# Substitutions in a nanobody against a DUF6950 domain-containing protein

The target is a DUF6950 domain-containing protein from Burkholderiales.

Target sequence: MLLPDYIAAHLDKPFEYGRLDCVLFVANWIKHKTGIDYLDGLPHWASERRALRIVKDMGGLEVAMDGRFERIHPNLAQDGHIALRRGGLMLFSGPHIVGPGLEQLEFVDRMEAECAWCF

Starting nanobody, numbered sequentially along the chain: QVQLVESGGGLVQAGGSLRLSCAASRRTAEIVAIAWFRQAPGKEREFVAKIIWGIGRTTYGDSVKGRFTISRDNAEYLVYLQMDSLKPEDTAVYYCAAQKTYSRDNSPEEYDYWGQGTQVTVSS

The predicted pose of the binder on its target:
């Protein structure tokens, strides 16, 4: 599945912990591209509180990502690479980073990425 | 600041075709999606078609599905509306509009930048 098709499939899907959140959005993309399920072995979650506890137990998203993927400068990130912004994971897509919003996907200027990883 | 300029409007007989163009002045990060709207006299602005710039996904209003095609030029900041099988009820001023913040809602309030419009007149 190409990145534009993946983004299109999620355009109008609401944010919901355990069904479509920033971790699931990114992890499912990586699974499509590599066949590797980085959620395998993690506890299930269906609430904000549970999700935040799991992330905290991993040392935060930045630490979790550093332990799994190669960090790169955000300016060097290519389409499909991973961004961190305001405590949420997003995907690079052209001039934007893209991730789940409340009612639909949120498109944000890629310059707002705080960290980036490749895989 | 993004500026949008429409062209290609004119007079055409029913059953005919017309292609509208929308030129954006700059900055792809300021534009997530471009849409066409139209306004006939005495009516509210009506959503016609939308393209999400980076991914090429399109959406159409019910009244134009199968007759109109929105597309973009990959090399330029251009969006086209190909209008086939035109009917007198397609007569309107056609506006190009752009979303800076993505929204599935296609009401005019969800669009941040607007062109000045181009007249399309379909004679019977």
């Amino acid at each position: 599945m190409l990145l534009p098709d993946y983004i299109a499939a999620h355009l109008d899907k609401p944010f919901e912990y355990g069904r479509l959140d920033c971790v699931l959005f990114v992890a499912n993309w990586i699974k499509h591209k590599t066949g590797i399920d980085y959620l395998d072995g993690l506890p299930h979650w269906a609430s904000e509180r549970r999700a935040l506890r799991i992330v905290k137990d991993m040392g935060g998203l930045e630490v979790a990502m550093d332990g799994r993927f190669e960090r790169i400068h955000p300016n060097l990130a290519q389409d499909g690479h991973i961004a961190l912004r305001r405590g949420g994971l997003m995907l690079f897509s052209g001039p934007h980073i893209v991730g789940p919003g409340l009612e639909q996907l949120e498109f944000v200027d890629r310059m707002e990425a705080e960290c980036a990883w490749c895989f | 600041q993004v500026q949008l300029v429409e062209s290609g409007g004119g007079l055409v007989q029913a059953g005919g075709s017309l292609r509208l163009s929308c030129a954006a002045s700059r900055r792809t990060a300021e534009i997530v999606a471009i849409a066409w709207f139209r306004q006939a006299p005495g009516k509210e602005r009506e959503f016609v078609a939308k393209i999400i710039w980076g991914i090429g996904r399109t959406t159409y209003g019910d009244s134009v599905k199968g007759r109109f095609t929105i597309s973009r030029d990959n090399a330029e900041y251009l969006v086209y509306l190909q209008m086939d099988s035109l009917k007198p009820e397609d007569t309107a001023v056609y506006y190009c509009a752009a979303q800076k913040t993505y929204s599935r809602d296609n009401s005019p309030e969800e669009y941040d930048y607007w062109g000045q419009g181009t007249q399309v007149t379909v004679s019977s």

All structures and binding effects here are computed, and none is measured.

1. With p.Ile52Tyr, the binder is predicted to bind the target less avidly. In the reference, initially the starting design, CDR2 residue Ile52 rests against Leu11 on a target helix. The mutant cannot be placed reliably on the target, so crowding by the larger ring is only a guess. Ile52 stays.

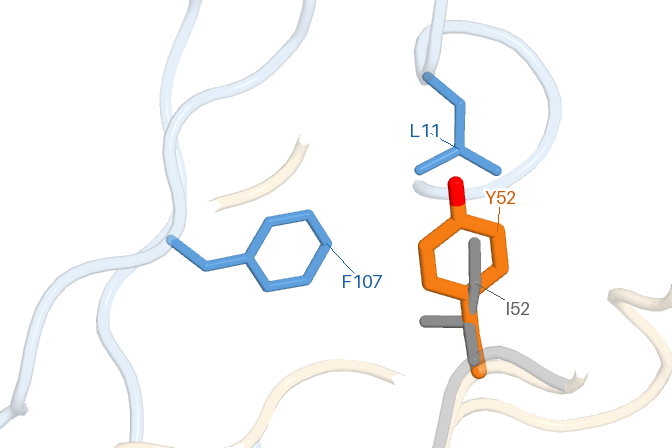
Binder p.Ile52Tyr overlaid on the reference pose near target Leu11 and Phe107, with the old side chain gray, the new one orange and target residues blue. Dashes in these pictures mark polar contacts in a single prediction; only those that persist from model to model count as bonds in the text.

2. With the reference as the baseline, p.Gly54Ile in CDR2 plus p.Arg104Glu in CDR3 lowers predicted affinity. Binder Gly54 has no lasting contact, while Arg104 lies against target Asp12 and hydrogen-bonds through its backbone to target Gln104. Glutamate could be repelled by Asp12, but the mutant's pose is uncertain and the two effects cannot be separated. Neither substitution is kept.

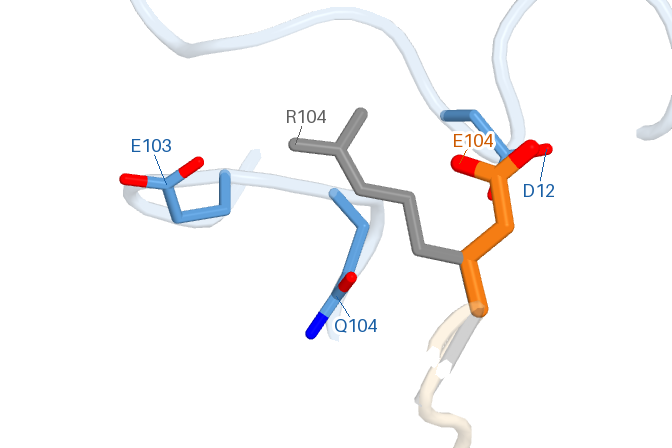
Binder p.Arg104Glu overlaid on the reference pose near target Asp12, Glu103 and Gln104.

3. In comparison to the reference, the binder carrying p.Ile55Trp shows a predicted loss of affinity. Ile55 in CDR2 fits against the target's helical Pro4, Ile7, Ala8 and Leu11. Tryptophan may be too bulky for this nonpolar patch, although no dependable pose emerges to confirm it. Ile55 stays.

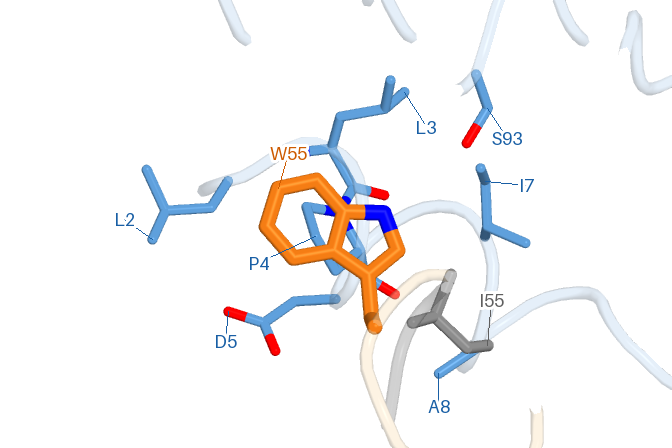
Binder p.Ile55Trp overlaid on the reference pose near target Pro4, Ile7, Ala8 and Ser93.

4. The substitution p.Val32Gly makes modelled binding weaker. Val32 in CDR1 covers the target's strand residues His96 and Phe107. Glycine has no side chain to offer these rings and may also loosen the loop. The mutant's placement is unresolved, and valine is retained.

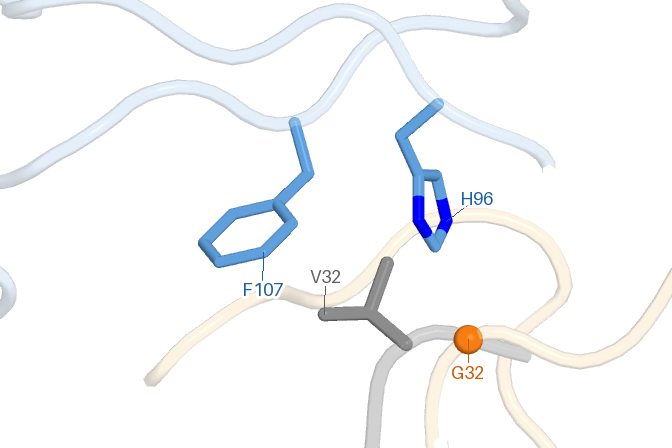
Binder p.Val32Gly with target His96 and Phe107.

5. With p.Arg57Tyr, the binder is expected to bind more avidly. Arg57 in CDR2 leans on target Leu11, whereas Tyr57 covers Ala8 as well. A broad, uncharged ring probably suits this nonpolar helix face better than a flexible, charged chain. This mutant becomes the reference.

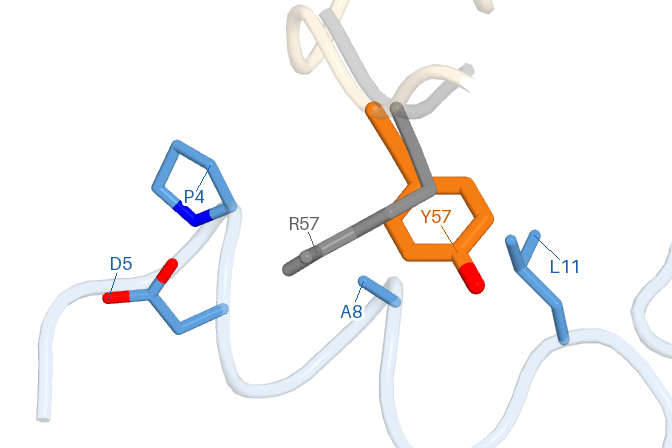
Binder p.Arg57Tyr with target Pro4, Asp5, Ala8 and Leu11.

6. Taking that reference as the baseline, p.Ile31Tyr in CDR1 plus p.Ser103Asn in CDR3 raises predicted affinity. Binder Ile31 only grazes target His96, but Tyr31 makes a backbone hydrogen bond to it, so the ring may act indirectly by settling the loop. Binder residue 103 brushes target Gln104 both before and after. This mutant alone cannot apportion the credit, and both substitutions carry forward.

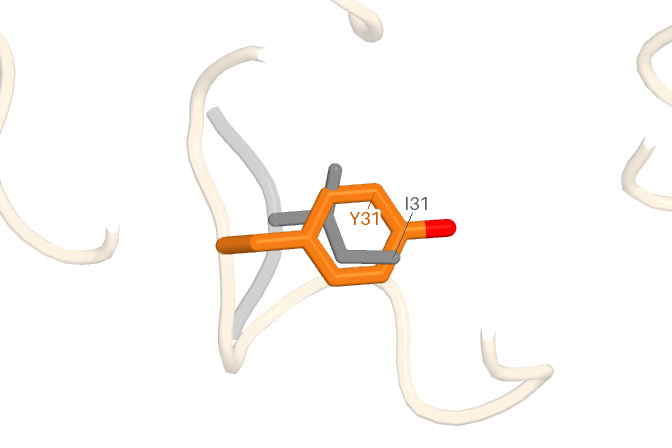
Binder p.Ile31Tyr, with no target residue near enough to be drawn.

7. Compared with the reference, the binder carrying p.Tyr57Val shows a computed loss of affinity. Tyr57 lies snugly on target Ala8 and Leu11, which valine hardly reaches. Being nonpolar seems insufficient here without the size to span the gap. Tyr57 stays.

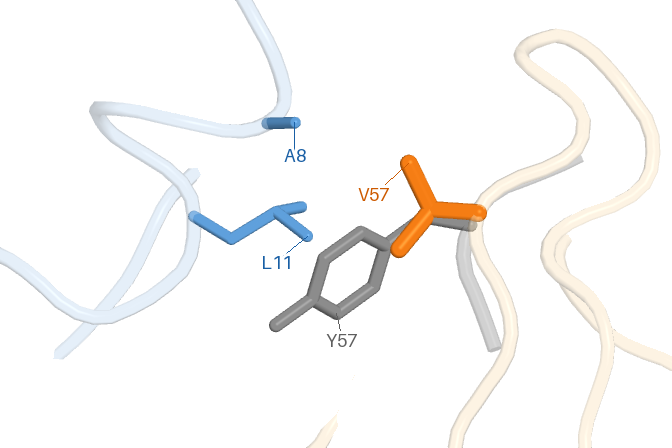
Binder p.Tyr57Val with target Ala8 and Leu11.

8. The substitution p.Thr28Val makes predicted binding essentially no different. Either residue at this CDR1 position sits against Pro95 in a target loop. The two have similar shapes, which suggests that the threonine hydroxyl matters little. The reference keeps Thr28.

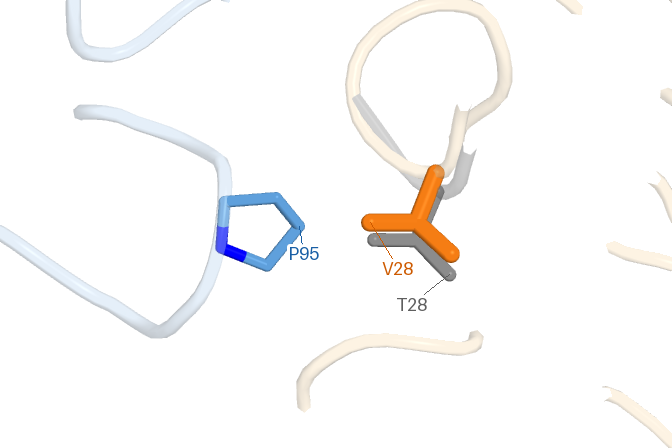
Binder p.Thr28Val with target Pro95.

9. With p.Ala29Gly in CDR1 and p.Tyr102Asn in CDR3, the binder is expected to bind far less avidly. Ala29 makes a backbone hydrogen bond to target His96. Tyr102 nestles against target Leu11, Gln104 and Phe107 and hydrogen-bonds to Asp12. Asparagine gives up the ring and glycine adds flexibility, so either could be responsible, and the mutant has no trustworthy pose. Both are dropped.

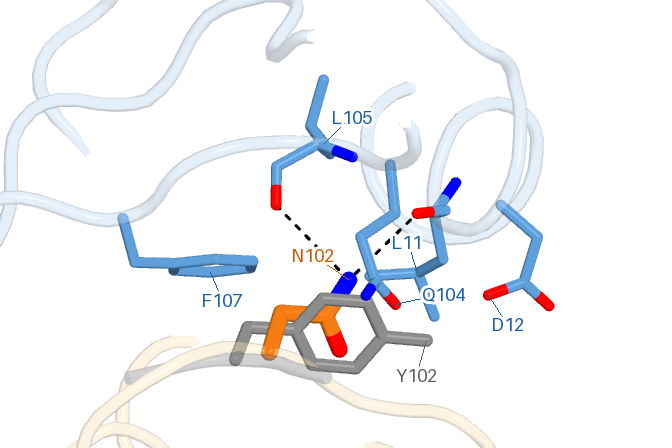
Binder p.Tyr102Asn with target Leu11, Asp12, Gln104 and Phe107.

10. Against the reference baseline, p.Ile55Val sharply lowers predicted affinity. Binder Ile55 now meets target Pro4, Ile7 and Ala8, while valine, one methylene shorter, loses Ala8. That is a modest visible change for so large an effect. Since tryptophan also fares worse, the site appears to need a close fit. Ile55 stays.

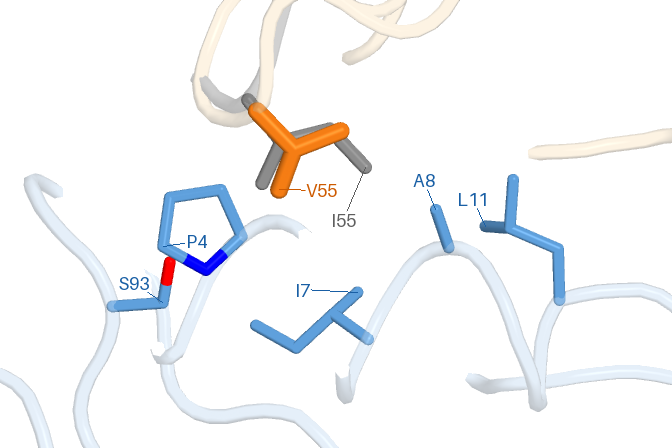
Binder p.Ile55Val with target Pro4, Ile7, Ala8 and Leu11.

11. In comparison to the reference, the binder carrying p.Tyr31Ile and p.Asn103Asp shows a predicted loss of affinity. Returning to Ile31 reduces the backbone hydrogen bond with target His96 to a glancing contact. Binder Asp103 gains a hydrogen bond to target Gln104, yet the pair is still unfavorable. The lost CDR1 bond is a plausible cause, though the added charge could contribute. Neither is kept.

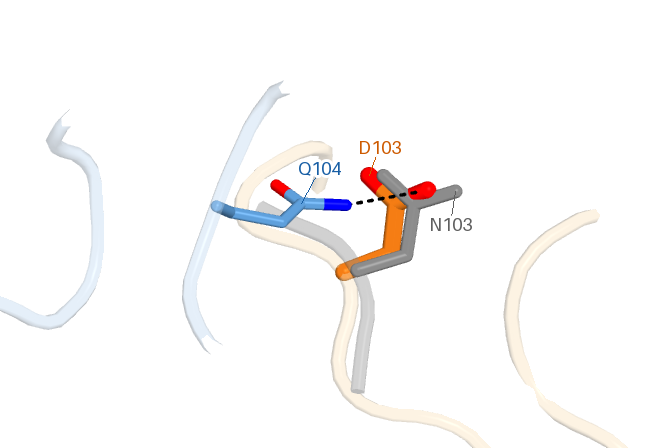
Binder p.Asn103Asp with target Gln104.

12. The reversion p.Asn103Ser makes computed binding about the same. Serine, like asparagine, only skims target Gln104. Binder Tyr102 gains a backbone hydrogen bond to Gln104, and binder Arg104 also bonds to it, without evident benefit. Because Tyr31 remains, this points to p.Ile31Tyr as the source of the gain in mutant 6. The reference keeps Asn103.

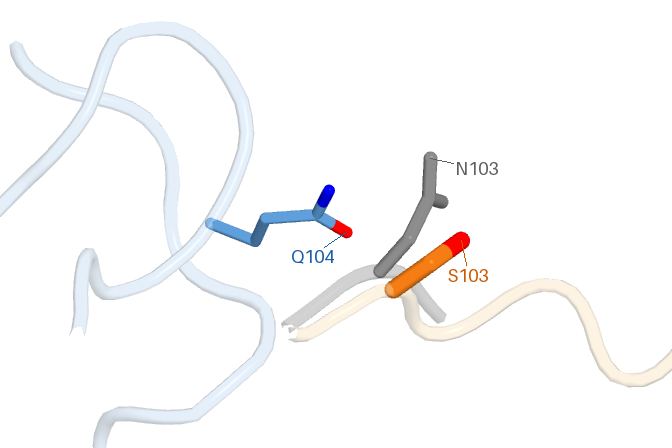
Binder p.Asn103Ser with target Gln104.

13. With p.Gly54Ser and the CDR3 substitution p.Asp105Gly, the binder is predicted to bind more avidly. Ser54 hydrogen-bonds to the target's strand residue Ser93, where glycine had no stable contact, and binder Ala29 now touches target Asp109. Binder residue 105 has no persistent contact in either form. The new bond is an appealing explanation, but losing a negative charge or reshaping CDR3 could also help. Both substitutions enter the reference.

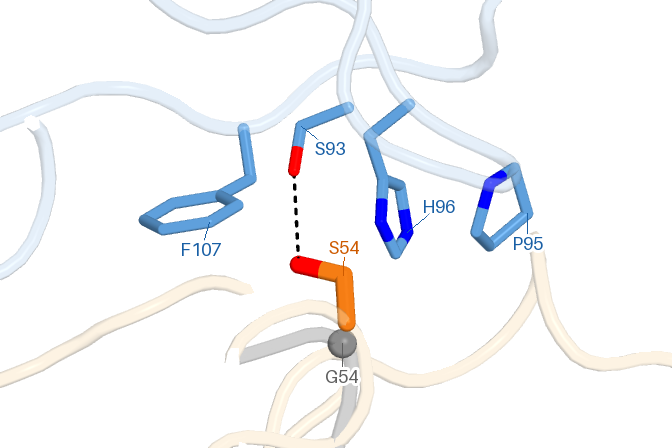
Binder p.Gly54Ser with target Ser93, Pro95, His96 and Phe107.

14. With the new reference as the baseline, p.Ser54Ile lowers modelled affinity. Isoleucine trades the hydrogen bond to target Ser93 for contact with Gly94 and Pro95, and binder Ile55 regains target Leu11. Meanwhile, binder Thr28 leaves target Pro95, Ala29 leaves target Asp109, and Tyr31 loses its backbone bond to target His96. The branched side chain may be nudging CDR1 away. Ser54 stays.

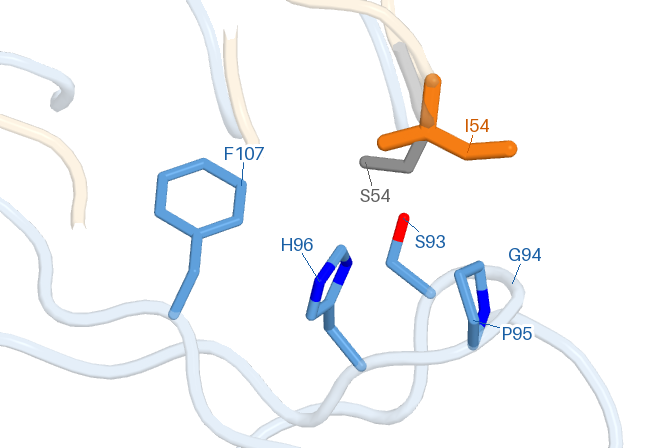
Binder p.Ser54Ile with target Ser93, Gly94, Pro95 and His96.

15. Compared with the reference, which now includes Ser54 and Gly105, the binder carrying p.Asn103Ser shows no real change in predicted affinity. Either residue makes only marginal contact with target Gln104, and binder Tyr102 again picks up a backbone hydrogen bond to it. Position 103 seems indifferent to these two small polar residues. Asn103 stays.

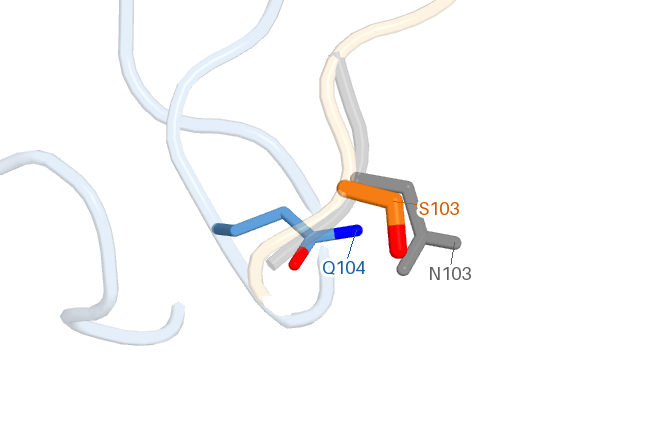
Binder p.Asn103Ser with target Gln104.

16. The substitution p.Ser54Tyr makes predicted binding stronger. In place of serine's bond to target Ser93, tyrosine hydrogen-bonds to Asp79 in a target loop and lies across Asp79, Ser93, Gly94 and Pro95. Unlike isoleucine, it offers a flat ring with a polar tip, which probably lets it cover this surface and keep a hydrogen bond. This mutant becomes the reference.

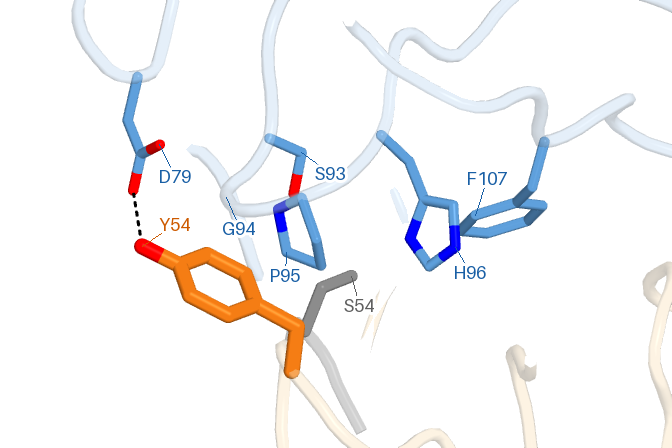
Binder p.Ser54Tyr with target Asp79, Ser93, Gly94 and Pro95.

17. With p.Tyr102Phe, the binder is expected to bind less avidly. The ring still meets target Leu11, Gln104 and Phe107, but the hydrogen bond to target Asp12 disappears with the hydroxyl. Binder Arg104 also loses its bond to the Asp12 backbone. The hydroxyl thus appears to help secure this part of CDR3, and Tyr102 stays.

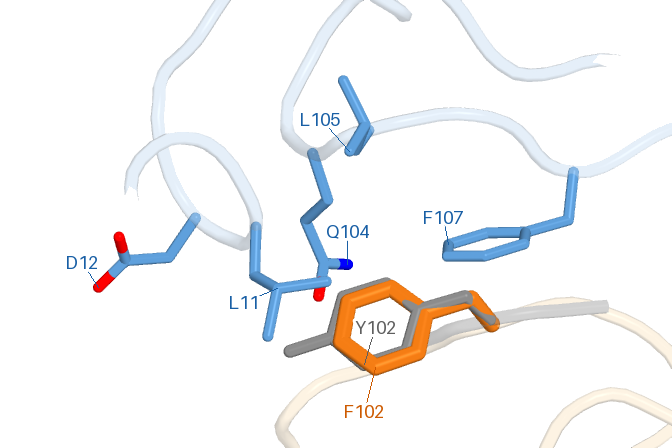
Binder p.Tyr102Phe with target Leu11, Asp12, Gln104 and Phe107.

The best design overall is mutant 16, which differs from the start by p.Ile31Tyr, p.Gly54Tyr, p.Arg57Tyr, p.Ser103Asn and p.Asp105Gly. It is predicted to bind far better than the starting nanobody, and its interface is modelled with confidence.

Final sequence: QVQLVESGGGLVQAGGSLRLSCAASRRTAEYVAIAWFRQAPGKEREFVAKIIWYIGYTTYGDSVKGRFTISRDNAEYLVYLQMDSLKPEDTAVYYCAAQKTYNRGNSPEEYDYWGQGTQVTVSS

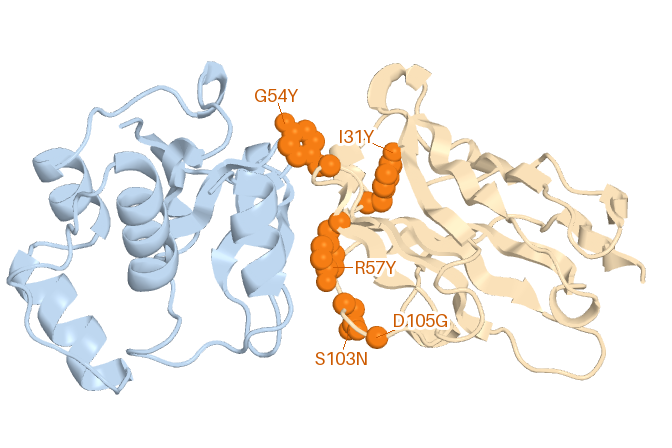
The whole final complex, with the target pale blue, the binder pale orange and side chains that differ from the start as orange spheres.

For this target, the predictions favor closely fitted nonpolar side chains on the helical face formed by Pro4, Ile7, Ala8 and Leu11. In the binder, that means isoleucine at 52 and 55 and a broad tyrosine ring at 57. They also favor tyrosine where a ring can rest on the surface while its hydroxyl reaches an aspartate: binder 54 for target Asp79, and binder 102 for target Asp12, with binder Arg104 alongside. In CDR1, they favor Val32 against target Phe107, and Ala29 and Tyr31 with their backbones bonded to target His96. Binder position 28 accepts threonine or valine, and 103 accepts serine or asparagine.

The predictions disfavor tyrosine at binder 52, a larger or smaller side chain at 55, isoleucine at 54, shrinking 32 or 57, and removing the hydroxyl at 102. Glycine at 29, asparagine at 102, aspartate at 103 and glutamate at 104 appear only in unfavorable pairs, so the case against each is less certain.